Client: The target, a bacterial XRE family transcriptional regulator, has an arginine in the middle of a helix crowded with other arginines. How does a nanobody fare against that surface?

The target: MMDLIDIHLGRRLRRRRRILGLTQQQLAGACGVRFQQIQKYECAANRMSAARLWQLAEVLEVPVSYFYEGLGQDSNADKEPEPPEPYQGKETKDLIQAFYSLSERPRQRLLDLAKSLNETDSDVVGHAFP

The starting nanobody: EVQLVESGGGTVQPGGSLRLSCEVSGTLDGISFLGWDRQAPGKQRELVATIDMDGNAQYADSVKGRFAISRDKDKNTVYLEMNNLKPEDTAVYYCDVEQLIPSSGTFRESWGQGTQVTVSS

Predicted complex (target, then binder):
Amino acid sequence: MMDLIDIHLGRRLRRRRRILGLTQQQLAGACGVRFQQIQKYECAANRMSAARLWQLAEVLEVPVSYFYEGLGQDSNADKEPEPPEPYQGKETKDLIQAFYSLSERPRQRLLDLAKSLNETDSDVVGHAFP
Amino acid sequence: EVQLVESGGGTVQPGGSLRLSCEVSGTLDGISFLGWDRQAPGKQRELVATIDMDGNAQYADSVKGRFAISRDKDKNTVYLEMNNLKPEDTAVYYCDVEQLIPSSGTFRESWGQGTQVTVSS
């Protein structure tokens, strides 16, 4: 019943605690909790609230964002294969950058133009995600 | 069961450099991080560097800026580049693998036999 995000957060917590040389008891004392609570956070048996994450970040001398680093970067793993998807190449990145450089009204017009060029019956088919 | 084989230790002068290697094999499920510990005579073992499966590294303050950990995914090998070595870096260095065991909610660490690093003037 462990959430993959909770597992990631727990691993980040344990790693930072250990690199600082703190025991679970020492960290728990700094946060005003029992050490079993730290143990359960680290193995994702208990979820950390936003308030707890803030407190832990302060004690561990990291920004709260530290706990989330690495989420969404697992693309170098064996997930959706790095497809020869044309939607992930340099051309796609350039197009997206240019698109969001425009004001909202021109963006709408560009979208409308792209639909009309795809012609006649190009529905909603944006597959920018492999 | 995880198997860890360290190499690369030796004796160097202060200011010198060494590169440690660790080949990791066996049952690698649930790895939390890979890393290096060290233990000097009469002292507690300390974790000095870690790297996660995404390549993000962390270091103990005592070695930050001098040590660099890296990983070769193709060979399941972890490296520790040690630069500007000091006499206080003298220790046995152990490759360290930590795994989360979901069924018990506990962590398990595995270490190799260690490799000696000696920094003497």

Consultant: At first it has no reliable pose. All structures and effects here are predicted rather than measured, and real binding may differ. That arginine is target R15; numbering runs sequentially along each chain, not by an antibody scheme.

Client: What's the likely effect of N56H, in the binder's CDR2?

Consultant: Likely no real change. Neither version settles into a pose, so there are no contacts to compare. The starting design remains the current lead.

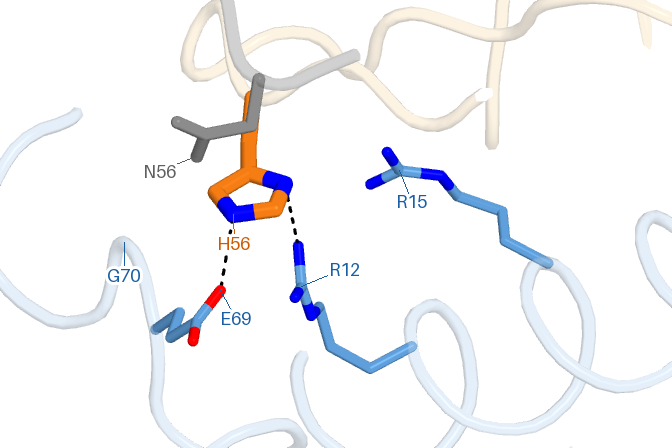
N56H, with the old side chain gray, the new one orange, and target R12, R15, E69 and G70 blue. These views use one predicted model apiece and draw its polar contacts as dashes; the description keeps to bonds found in a majority of the models.

Client: Can you tell me whether T50D, also in CDR2, improves or worsens binding?

Consultant: Neither; it looks neutral in the prediction. Adding an acid here still leaves the pose uncertain, and T50 stays.

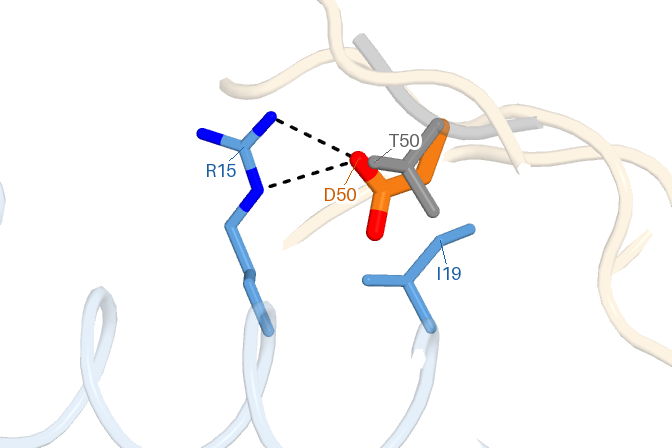
T50D with target R15 and I19.

Client: True or false: with F33W in CDR1, the binder no longer binds as well as the current lead.

Consultant: False; it is predicted to bind better. A credible pose appears, with W33 against target R15. The larger indole probably offers a better platform for arginine's flat, charged end. This variant becomes the current lead.

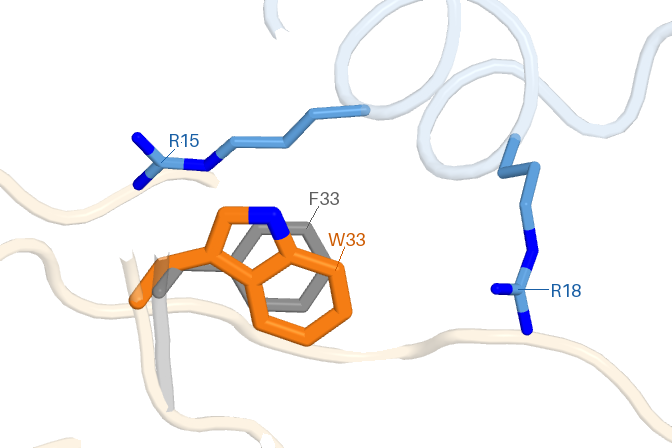
F33W with target R15 and R18, the old binder laid onto the new pose.

Client: Binder N56 now makes a backbone hydrogen bond with target R15, while F107 in CDR3 rests on target I7, H8 and R11. Tighter or looser after N56D with F107N?

Consultant: Looser, by prediction, and the pose becomes unreliable. Losing the aromatic ring may remove needed packing, but either replacement could be responsible. Neither is kept.

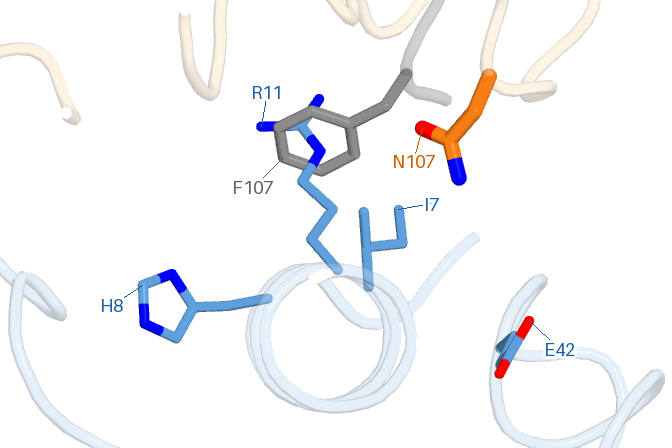
F107N with target I7, H8, R11 and E42.

Client: In CDR2, Q58 hydrogen-bonds to target R16 and Y66 and lies against I19 and Y66; its neighbor Y59 grazes target I19. Does Q58L with Y59W improve affinity?

Consultant: No, predicted affinity drops, and no clear pose remains. Leucine cannot make glutamine's side-chain hydrogen bonds, which may matter, though the bulkier tryptophan could contribute. Both are dropped.

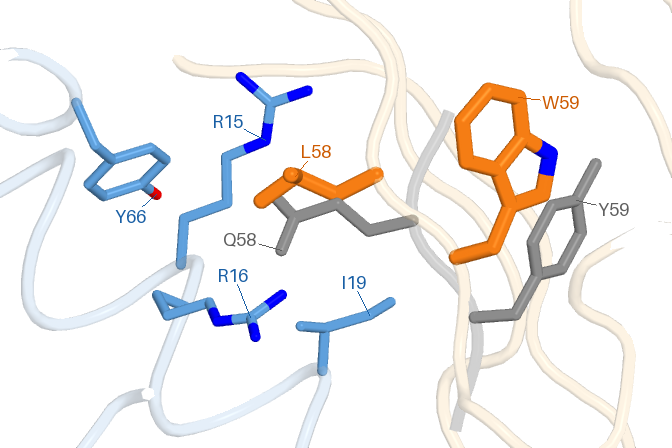
Q58L and Y59W with target R15, R16, I19 and Y66.

Client: Binder F107 still rests on target I7, H8 and R11. What's the likely effect of F107Y?

Consultant: Likely a large gain in binding. Y107 lies against target R14, E42 and C43 and hydrogen-bonds to the E42 backbone, so the added hydroxyl seems to anchor the ring. Elsewhere, binder E98 takes over from D37 and D96 in salt-bridging target R18, and binder T50 loses its packing against R15. This is the new current lead.

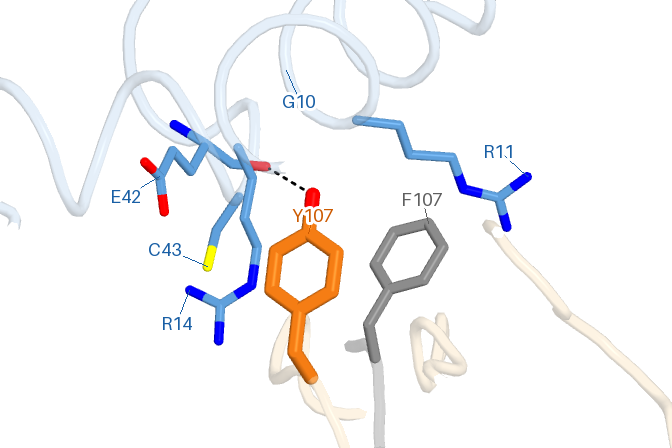
F107Y with target G10, R11, R14, E42 and C43, the old binder laid onto the new pose.

Client: With Y107 anchored that way and L100, also in CDR3, touching target R11, does L100I with Y107T improve or worsen binding?

Consultant: It worsens predicted binding greatly, leaving no dependable pose. Threonine has a hydroxyl but lacks tyrosine's ring and reach. That is a plausible cause, although L100I's share is unknown. Neither carries forward.

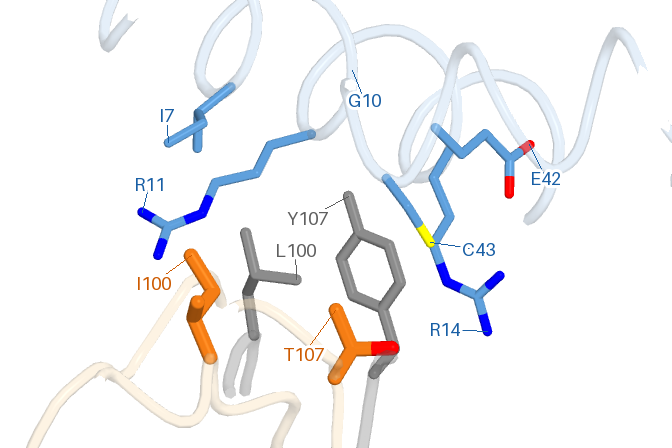
Y107T and L100I with target I7, G10, R11, R14, E42 and C43, the variant laid onto the earlier pose.

Client: P102 in CDR3 has no lasting contact with the target. True or false: P102R weakens binding.

Consultant: False; it is expected to bind about as well. R102 only brushes target M2 and L4, apparently too little to matter. P102 stays.

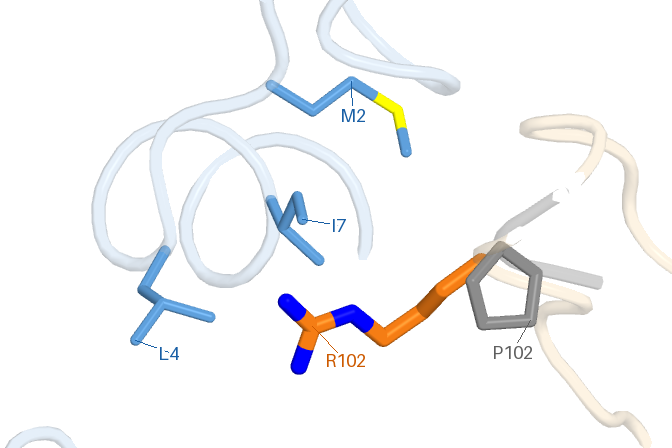
P102R with target M2, L4 and I7.

Client: D54 in CDR2 skims target G70, Q73 and S75, and binder Y107 holds target R14, E42 and C43. Tighter or looser after D54S with Y107W?

Consultant: Looser, as modelled. S54 hydrogen-bonds to target Q73, and W107 meets target I7, R11 and C43 without the E42 backbone bond. Binder D96 regains its salt bridge to R18, while L100 loses its packing against R11. The missing tyrosine hydroxyl may be the cost, but the replacements aren't separated. The current lead stands.

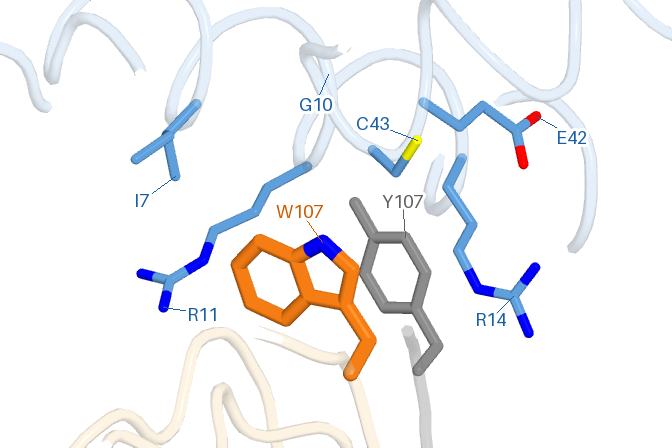
Y107W with target I7, G10, R11, R14, E42 and C43.

Client: Binder Q58 now contacts target R15, I19 and Y66, hydrogen-bonding to Y66, and binder L100 leans on R11. Does Q58E with L100W improve affinity?

Consultant: Yes, predicted affinity improves. E58 still packs against target R15 and Y66, keeps the Y66 bond, and adds salt bridges to R12 and R15. W100 covers target M2, I7 and C43. Charge pairing and hydrophobic burial could both help, so neither gets sole credit. Both enter the current lead.

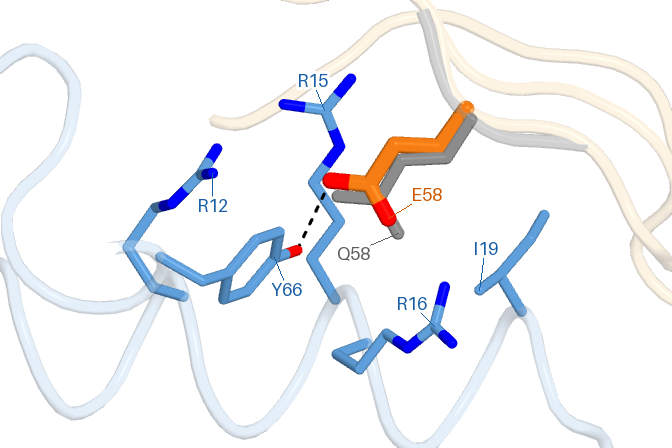
Q58E with target R12, R15, R16, I19 and Y66.

Client: Neither D29 in CDR1 nor S104 in CDR3 consistently touches the target. What's the likely effect of D29N with S104G?

Consultant: Likely no real change, presumably because the new residues make no stable contact either. They aren't kept.

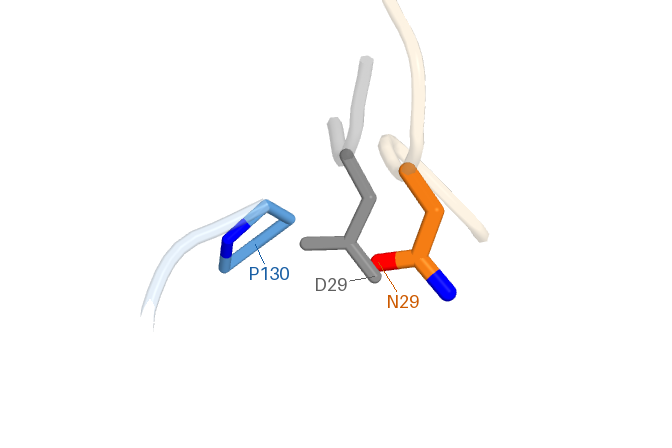
D29N with target P130.

Client: In CDR1, G30 has no regular partner and I31 just reaches target R11. Does G30R with I31Y improve or worsen binding?

Consultant: It worsens it sharply in the prediction. R30 grazes target Q73 and D74; Y31 meets target L4 and I7 and makes a backbone hydrogen bond with R11. Binder W33 adds contact with R11 and R18, and binder D37 bridges to R18, but E58 loses its packing against R15. The added bulk may disturb the existing fit. Both replacements are dropped.

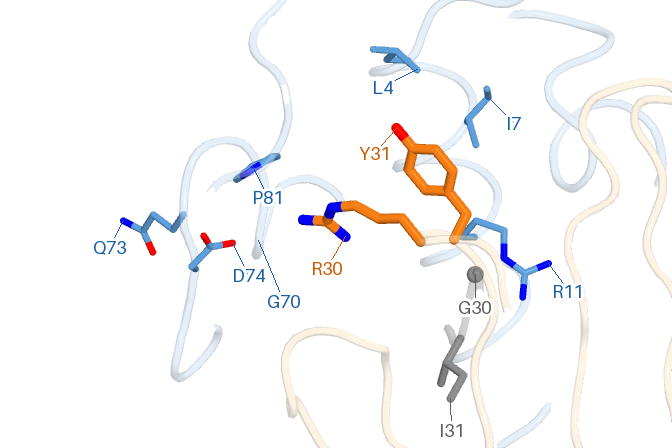
G30R and I31Y with target L4, I7, R11, G70, Q73, D74 and P81.

Client: Take I31Y alone, from that same light touch on target R11. True or false: it binds less well than the current lead.

Consultant: True, far less well by prediction, so this replacement is damaging without G30R. Y31 lies against target R11 with a backbone hydrogen bond, and the pose shifts. Binder W33 gains R11, and D37 and D96 bridge to R18. However, binder D52 loses its R12 salt bridge and R15 packing, and Y107 loses a bond to R11's backbone. The new contacts apparently displace more valuable ones. I31 stays.

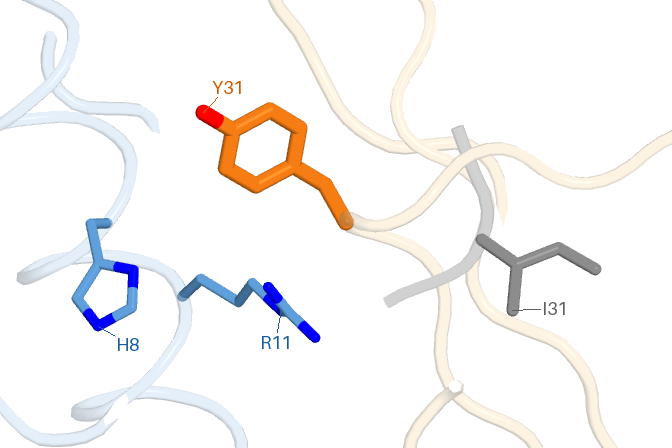
I31Y with target H8 and R11, the old binder laid onto the new pose.

Client: Binder N56 has its backbone hydrogen bond with target R15. Tighter or looser after N56Q?

Consultant: Neither, really, as computed. Q56 keeps that bond, which needs no particular side chain, and adds hydrogen bonds to target R12 and E69. The contacts don't explain why these bring no gain. N56 stays.

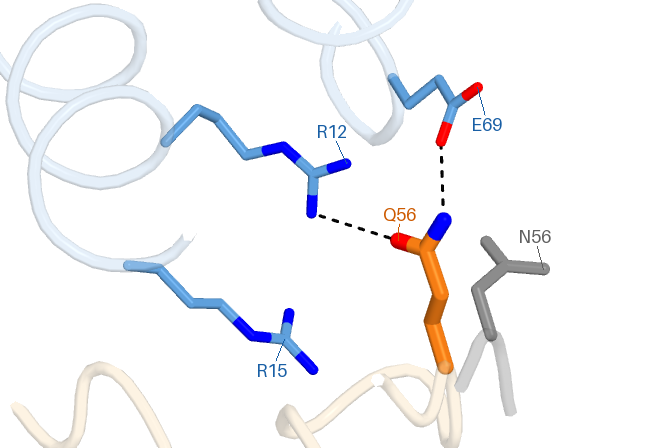
N56Q with target R12, R15 and E69.

Client: Binder E58 salt-bridges target R12 and R15, packs against R15 and Y66, and hydrogen-bonds to Y66. Does E58D improve affinity?

Consultant: No, predicted affinity drops steeply. D58 retains only the R15 salt bridge. It has the same charge but is one carbon shorter, which suggests that reach matters here. E58 stays.

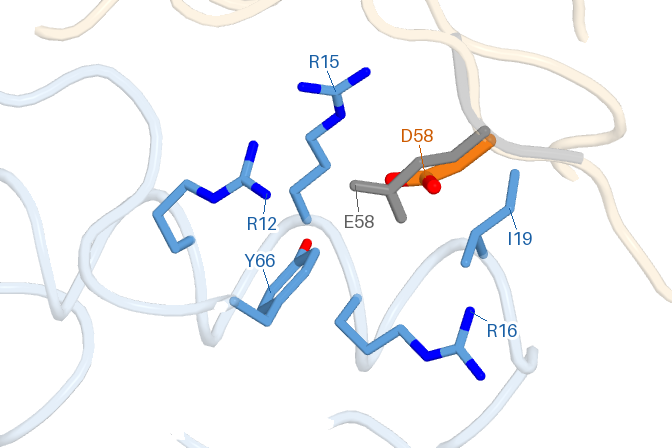
E58D with target R12, R15, R16, I19 and Y66.

Client: Which design is best overall?

Consultant: The one carrying F33W, Q58E, L100W and F107Y. It is predicted to bind far better than the start, with moderate confidence in its interface.

Its sequence: EVQLVESGGGTVQPGGSLRLSCEVSGTLDGISWLGWDRQAPGKQRELVATIDMDGNAEYADSVKGRFAISRDKDKNTVYLEMNNLKPEDTAVYYCDVEQWIPSSGTYRESWGQGTQVTVSS

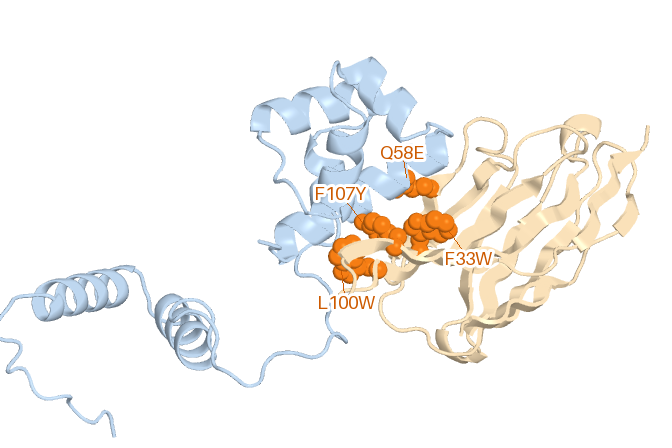
The final complex, with the target pale blue, the binder pale orange, and side chains that differ from the start as orange spheres.

Client: So what does this target want from a binder?

Consultant: The predictions favor aromatic rings and well-placed acids around its arginine-rich helix. They favor tryptophan at binder position 33 against target R15, and tyrosine at 107, combining ring packing with bonds to the target's R11 and E42 backbone. Position 58 appears to need glutamate's length to span target R12, R15 and Y66. W100 suits the target's hydrophobic M2, I7 and C43, though its own contribution isn't isolated.

Unchanged binder residues complete the interface: D52 pairs with target R12 and R15, E98 with R14 and R18, and E109 with R18. Binder T50 and N56 hydrogen-bond to R15, and framework L47 rests on target R18 and I19.

The predictions argue against shortening E58 or putting tyrosine at 31, and every variant that gives up Y107 fares worse, albeit alongside another replacement. They give no reward for extra contacts that come at the expense of the hold on target R12 and R15.